The binder covers two neighboring surfaces of an SHSP domain-containing protein from Actinomycetota: a long helix near the N-terminus, and the edge and face of a β-sheet. It is a 73-residue minibinder with two helices and two strands.

Target: MEKRRDFEHAAEEIEQLFADLWQVFPFSRTLRRGYRPQVDVYRSEDPPMLTVQIELPGVDPDDVQLIASSQALLIAGERRRPRDGGHYQQMEIDYGPFQRQITLAEDIDPEEATATYDRGTLTVRLPIAPRPAPRESVSITVTMS

Starting binder: SELDRVIDEYMRTYRAFLRYLRTGEYPALVFENGELVRRRLRGPPSVPILPFFEPEFKRLLRRIRELEREEAQ

Folding the sequences together gives this model.
């Protein structure tokens, strides 16, 4: 009972806080000023894993931060333009800060995340957290036919 | 119950968020010498953390409201 009341109070505060925040800083929801990396996400088995591949060509991995939760991954950093003092004839490559937040389809164990960076691709491996089997689903799977 | 479990998760997320607001500390994975390592970083972060928290709160709240409706049937 007190747990449910504390939850309702916290939820109201959080909803109000973000509503107020977005009225003051609406532009901060969207990062459109820099590089936007393309991302693939796929699942594999044995063991159950989500893999996130992010195109980050020319990025120093020491400039990359990852923040993970049970169902989200935030990738942020900067793709730095080389400085050499020349004059551009053509300028199509996107540089600048980047940020991607990726909603994951499975609960993962963020404490067990690993990543590699190779030839411009960041690969993040996210083990899928085991879930307790629901009693109803176990009953269904035992049907003999 | 599953409702109680998801409420507990919401409250843990809420307490972690309040800690971040108070201290500026957030957990991150960063590369050091080619290896991914866990660090606690302190603000102002190079990454705006506030937008990361909002989807988590929305996901958990939606799940709690679903479970409440199922419980009320």
């Amino acid at each position: 009972m007190e747990k449910r009341r504390d939850f309702e109070h916290a939820a109201e505060e959080i909803e109000q806080l973000f509503a107020d925040l977005w009225q003051v800083f609406p532009f901060s929801r969207t990062l459109r000023r820099g590089y936007r990396p393309q991302v693939d996400v796929y699942r594999s088995e044995d063991p159950p894993m989500l893999t996130v591949q992010i195109e980050l060509p020319g990025v120093d991995p020491d400039d990359v931060q990852l923040i993970a939760s049970s169902q989200a991954l935030l990738i942020a950093g900067e793709r730095r333009r080389p400085r050499d003092g020349g004059h551009y004839q053509q300028m199509e490559i996107d540089y600048g800060p980047f940020q991607r937040q990726i909603t994951l389809a499975e609960d993962i164990d963020p404490e067990e995340a690993t990543a590699t960076y190779d030839r411009g691709t960041l690969t993040v491996r996210l083990p899928i957290a085991p879930r307790p089997a629901p009693r109803e689903s176990v009953s269904i799977t035992v049907t003999m036919s | 119950s599953e409702l109680d479990r998801v409420i507990d998760e919401y409250m843990r997320t809420y307490r972690a968020f309040l800690r971040y607001l108070r201290t500026g500390e957030y957990p991150a994975l960063v590369f050091e010498n080619g290896e991914l390592v866990r660090r606690r970083l302190r603000g102002p972060p190079s990454v705006p953390i506030l937008p990361f928290f909002e989807p988590e709160f929305k996901r958990l709240l939606r799940r709690i409201r679903e479970l409440e409706r199922e419980e009320a049937q």

All structures and binding effects here are computed, and only experiments could confirm them. Each mutant alters the running best binder, and its mutations are kept only where stated.

## Mutant 1: R38K

Would R38K likely compromise the binder's hold on the target?

Result: Yes, the predicted hold weakens. Arg38, on the binder's second strand, forms a salt bridge with target Glu111, packs against it, and hydrogen-bonds to the target backbone at Pro110 and Glu111. Lysine keeps only the salt bridge, suggesting that charge alone cannot replace arginine's branched head.

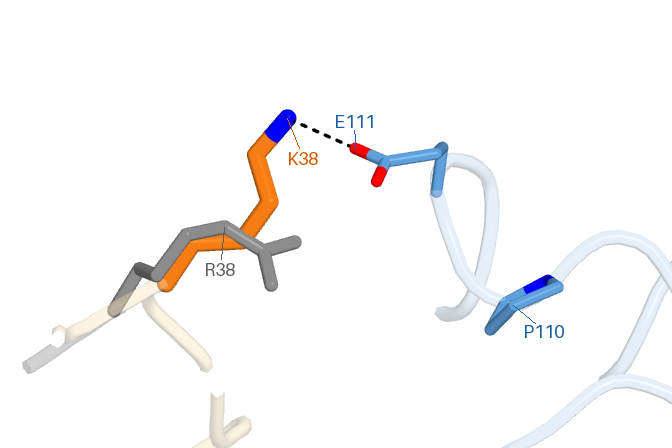
R38K, with the old side chain gray, the new one orange, and target Pro110 and Glu111 blue. In every panel, a dashed line is a polar contact in that particular model; some don't hold up in repeat predictions, and the text doesn't count them.

## Mutant 2: F53Y

Imagine the running best with only F53Y changed. How would its affinity compare?

Result: Predicted affinity is comparable. Either ring on the binder's second helix only grazes target Phe18, and the added hydroxyl finds no partner.

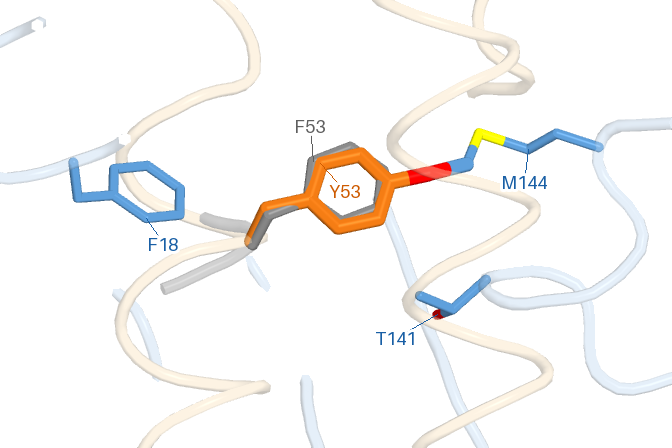
F53Y with target Phe18, Thr141 and Met144.

## Mutant 3: Y10F+I49F

Is Y10F+I49F an improvement or a regression in binding?

Result: A predicted regression. Tyr10, on the binder's first helix, lies against target Phe7, Ala10 and Ala11, while binder Ile49 brushes target Ile67 and Leu74. The mutant cannot be placed reliably, so contacts cannot explain the loss.

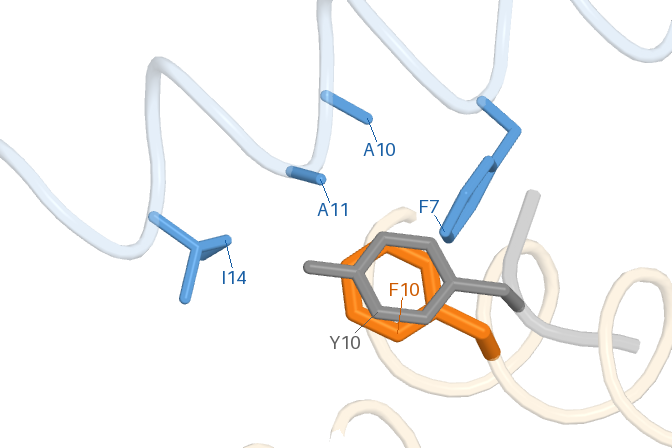
Y10F with target Phe7, Ala10 and Ala11.

## Mutant 4: R59Q

If R59Q were the only difference, would binding remain the same?

Result: Yes, it is expected to. On the second helix, glutamine loses arginine's hydrogen bond to target Ser70 but still meets target Gln71, so that bond seems dispensable.

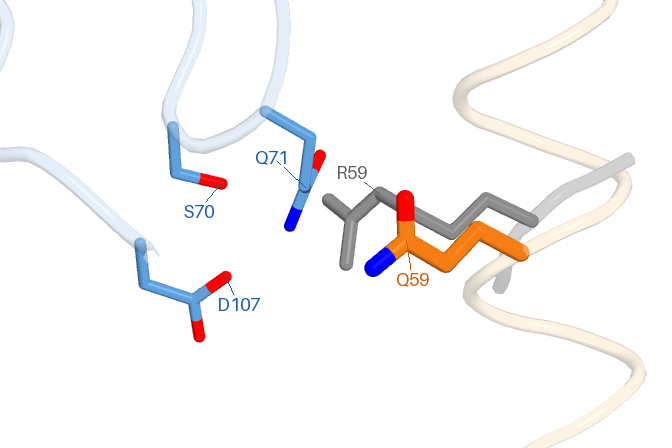
R59Q with target Ser70 and Gln71.

## Mutant 5: P27D+P51R

Would P27D+P51R loosen the binder's grip?

Result: Unlikely; the modelled grip tightens, and both mutations are kept. On the second helix, Pro51 hardly reaches target Trp22, whereas arginine rests against it, plausibly because its cationic head suits an aromatic ring. First-strand position 27 only skims target Ile67 before and after. Neither mutation is tested alone, so the credit stays unassigned.

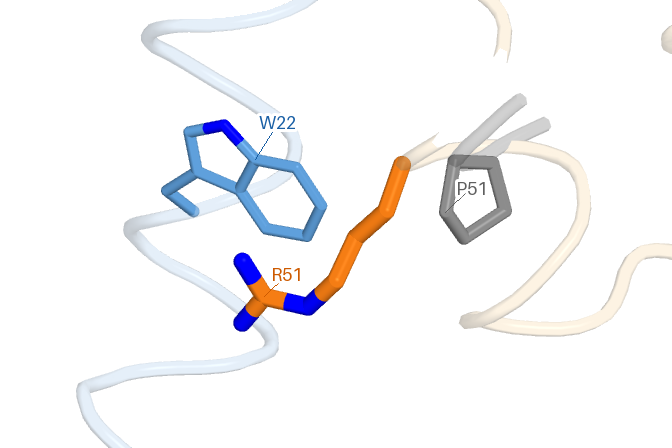
P51R with target Trp22.

## Mutant 6: Y14R

Picture the running best with Y14R added. How would affinity compare?

Result: Predicted affinity is higher, and Y14R carries forward. On the first helix, arginine preserves tyrosine's packing against target Ala10 and Ile14 and replaces a hydrogen bond to target Glu13 with a salt bridge. The charge pairing may help, as may binder Leu50's new contacts with target Trp22 and Phe25.

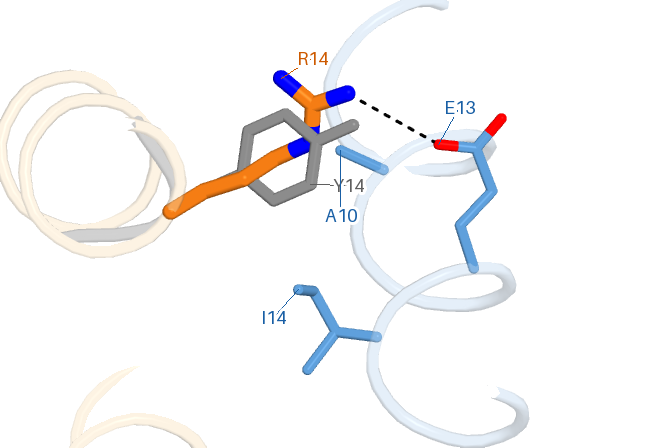
Y14R with target Ala10, Glu13 and Ile14.

## Mutant 7: P55F

For binding, is P55F a step forward or back?

Result: A large predicted step forward, and it joins the running best. Pro55, on the second helix, scarcely meets target Gln101. Phenylalanine settles against target Ala72, Gln101 and Thr103, probably burying sheet surface that proline leaves uncovered.

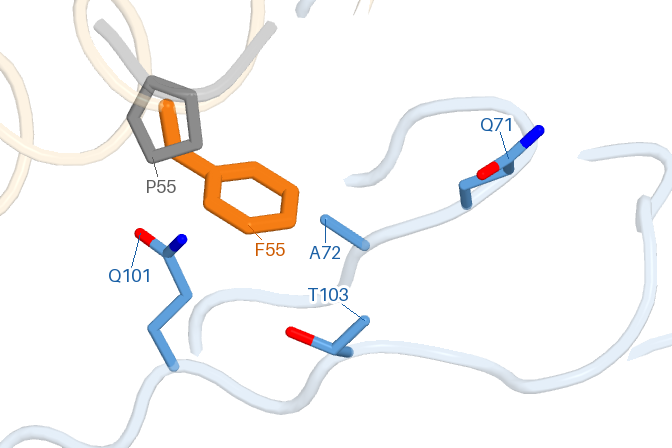
P55F with target Ala72, Gln101 and Thr103.

## Mutant 8: R12Q

With R12Q as the sole change, would binding stay the same?

Result: Yes, computed binding holds level. Neither side chain at this first-helix position makes lasting contact with the target.

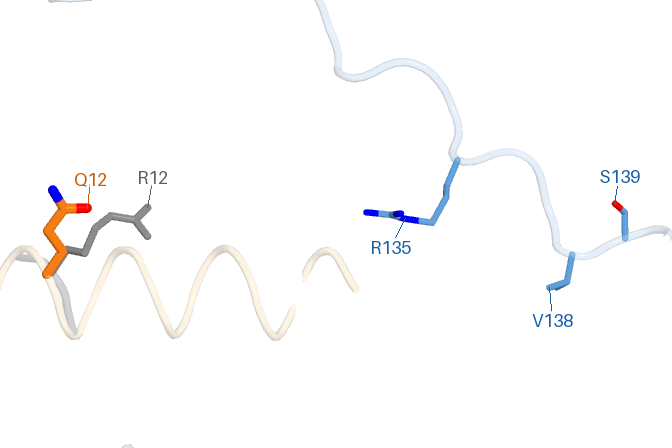
R12Q with target Arg135, Val138 and Ser139.

## Mutant 9: R5W+L61K

Is R5W+L61K likely to weaken the hold?

Result: Unlikely; the predicted hold is similar. On the second helix, Lys61 retains leucine's contact with target Phe7 and adds a salt bridge to target Glu15. On the first, Trp5 replaces an unengaged arginine and merely brushes target Pro134. Exposed salt bridges often gain little because water competes for the charges.

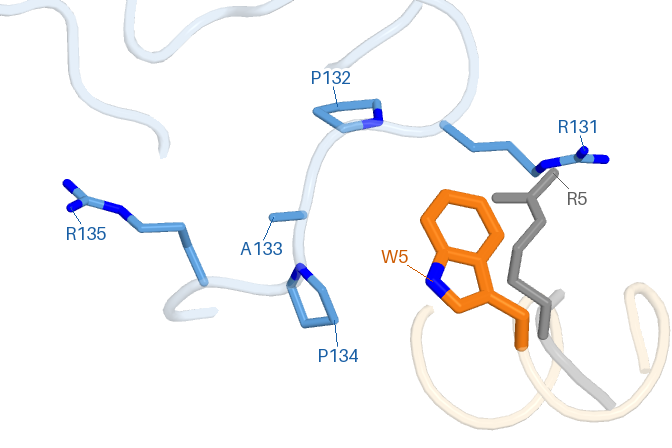
R5W with target Pro134 and its neighbors.

## Mutant 10: F57H+I64R

Suppose the binder differs only by F57H+I64R. How would affinity compare?

Result: Modelled affinity is roughly unchanged. On the second helix, His57 keeps phenylalanine's contact with target Ile14 but trades target Phe18 for Ala11 and Glu15. Binder Arg64 stays against target Phe7 and gains a salt bridge to target Glu8, which binder Arg65 loses. These exchanges may cancel.

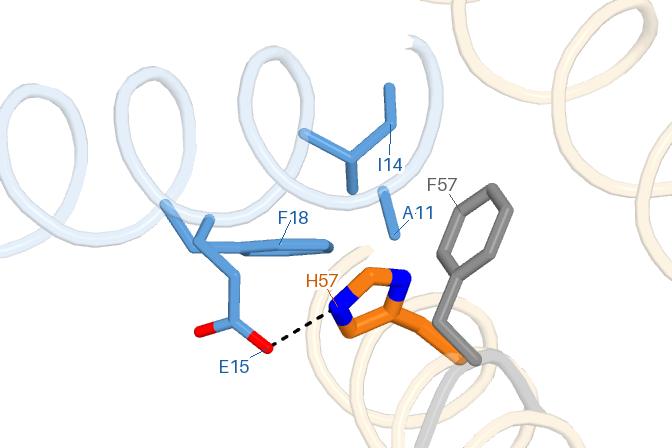
F57H with target Ala11, Ile14, Glu15 and Phe18.

## Mutant 11: Y26F+F52L

Does Y26F+F52L improve binding or set it back?

Result: A large predicted setback. On the first strand, Phe26 lacks tyrosine's hydroxyl and loses the hydrogen bond and packing with target Gln65. On the second helix, Phe52 spans target Ile67, Ala68, Ala72, Leu73, Leu74 and Gln101, whereas leucine reaches only Ile67 and Leu74. Either loss could be responsible.

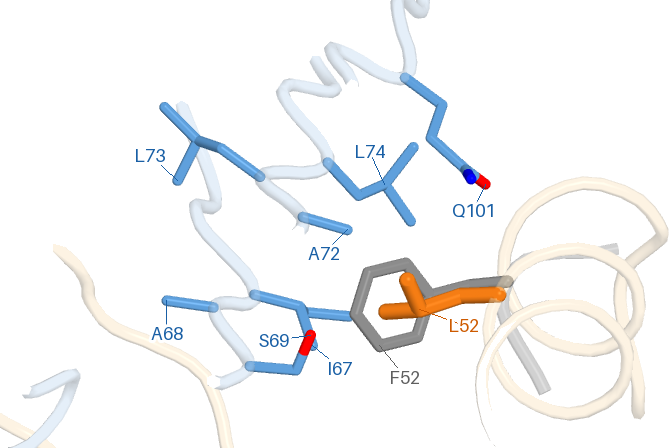
F52L with target Ile67, Ala72, Leu74 and Gln101.

## Mutant 12: F31Q

If only F31Q were introduced, would binding be unchanged?

Result: No, it is predicted to decrease. Phe31, on the first strand, nestles among target Pro61, Ala115, Thr116 and Leu122. Glutamine keeps the Pro61 contact and hydrogen-bonds to the Ala115 backbone, apparently too little to replace a ring in this mostly nonpolar patch.

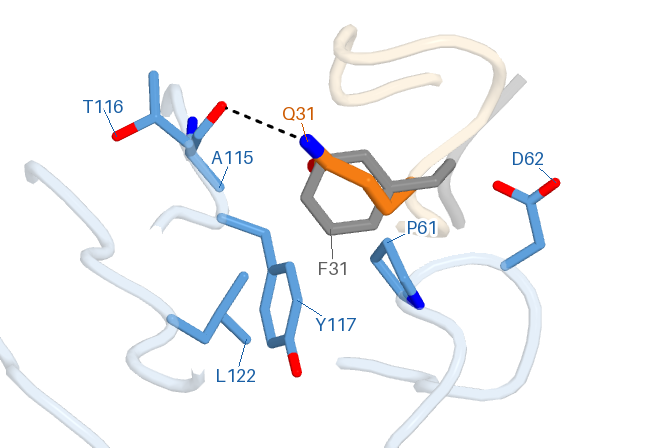
F31Q with target Pro61, Ala115, Thr116 and Leu122.

## Mutant 13: R12F+F53I

Would R12F+F53I compromise the hold?

Result: Probably not; the computed hold stays about level. Binder Phe12 reaches target Thr141 from a previously idle position, and binder Ile53 engages target Phe18 more fully than phenylalanine does. The added contacts bring no evident benefit.

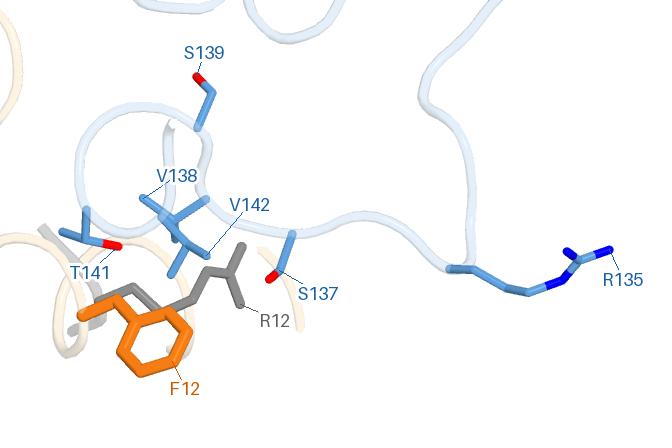
R12F with target Val138, Thr141 and Val142.

## Mutant 14: A16E+R51F

Imagine adding only A16E+R51F. Where would affinity stand?

Result: Lower, by prediction. First-helix position 16 has no stable target contact either way, and binder Phe51 leans on target Trp22 as arginine does. Losing a cation beside that ring might matter, but the contacts do not settle which mutation costs more.

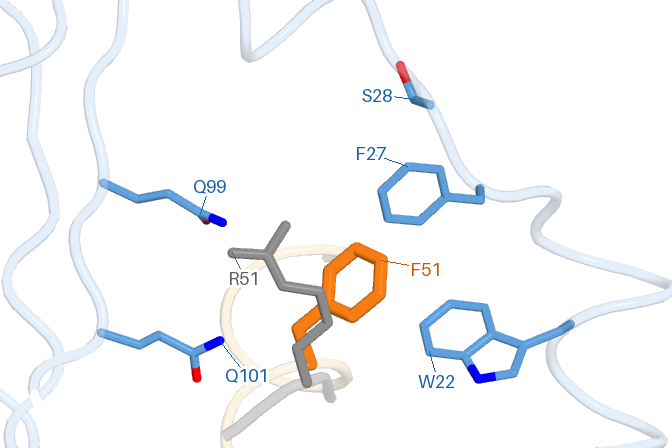
R51F with target Trp22, Gln99 and Gln101.

## Mutant 15: Y10E

Is Y10E a gain or a loss for binding?

Result: Neither; it is predicted to perform on par. Binder Glu10 keeps tyrosine's contact with target Phe7 but not Ala11. Binder Arg14 also loses its salt bridge to target Glu13, cautioning against crediting that bridge alone for the Y14R gain.

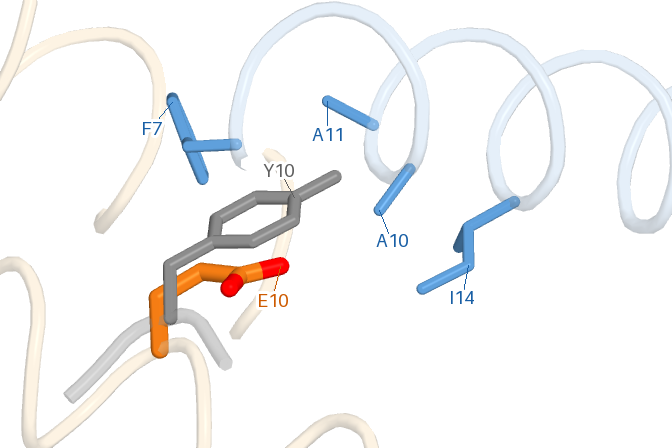
Y10E with target Phe7 and Ala11.

## Mutant 16: L29P+E71M

Were L29P+E71M the only difference, would binding remain the same?

Result: No, predicted binding falls sharply. Leu29, on the first strand, pairs backbone to backbone with target Leu66. Proline, which has no amide hydrogen, loses that pairing and meets target Ser139 as the binder shifts. On the second helix, Met71 forfeits glutamate's salt bridge to target Arg4. Broken strand pairing is a plausible cause, though it is not tested alone.

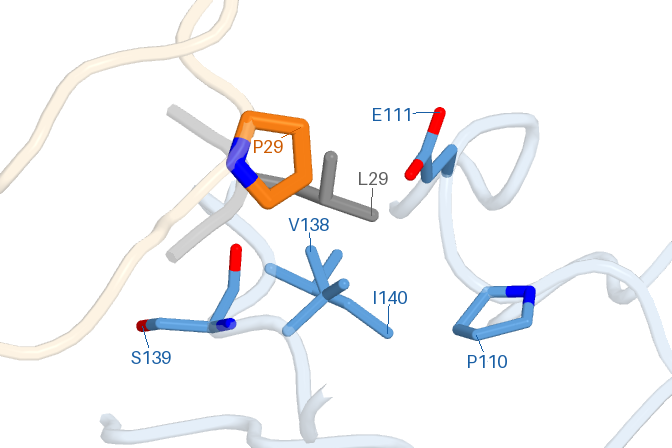
L29P with target Val138, Ser139 and Ile140, the old binder overlaid on the new pose.

## Mutant 17: L61V

Would L61V likely loosen the grip?

Result: Unlikely; the expected grip is much the same. Valine still reaches target Phe7 from the second helix, as leucine and lysine do, suggesting a tolerant position.

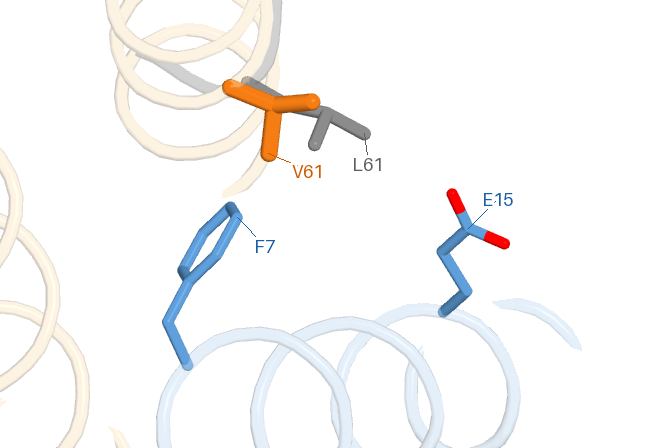
L61V with target Phe7 and Glu15.

## Mutant 18: F52I

Consider a binder differing only by F52I. How would affinity compare?

Result: Predicted affinity is far lower. Of the broad sheet patch under binder Phe52, isoleucine retains only target Leu74. The ring's size and flat shape seem important, which also fits the outcome of Y26F+F52L.

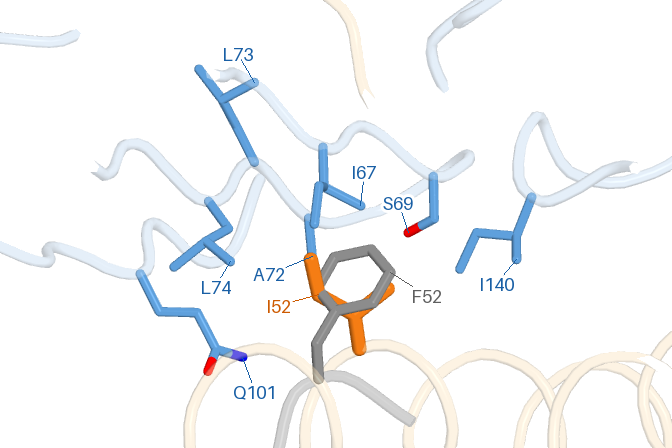
F52I with target Ile67, Ala72, Leu74 and Gln101.

## What the predictions favor

The overall best carries Y14R+P27D+P51R+P55F and is predicted to bind far better than the start.

Final binder: SELDRVIDEYMRTRRAFLRYLRTGEYDALVFENGELVRRRLRGPPSVPILRFFEFEFKRLLRRIRELEREEAQ

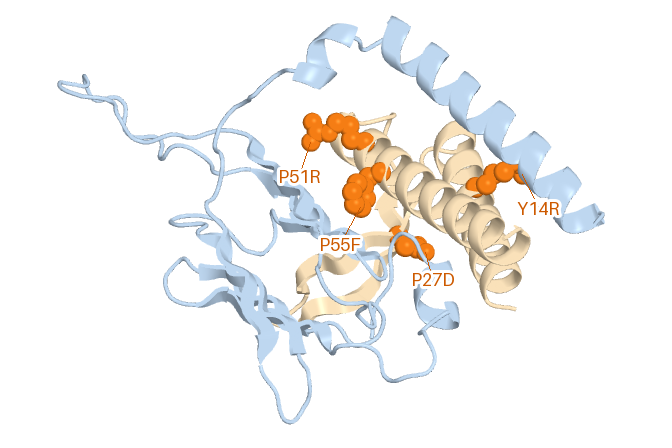
The final complex, with the target pale blue, the binder pale orange, and side chains that differ from the start as orange spheres.

Against the target's sheet, the predictions favor phenylalanine at binder positions 31, 52 and 55, and a residue such as leucine at 29 that can pair with the backbone of target Leu66. They favor arginine at binder position 14, beside target Glu13, and over lysine at 38. Binder Arg51, against target Trp22, is favored together with Asp27.

Binder positions 12, 53, 59 and 61 tolerate the substitutions tried, with no predicted gain. The changes to avoid are aliphatic replacements for binder Phe52, a polar side chain like glutamine at 31 and, probably, proline at 29.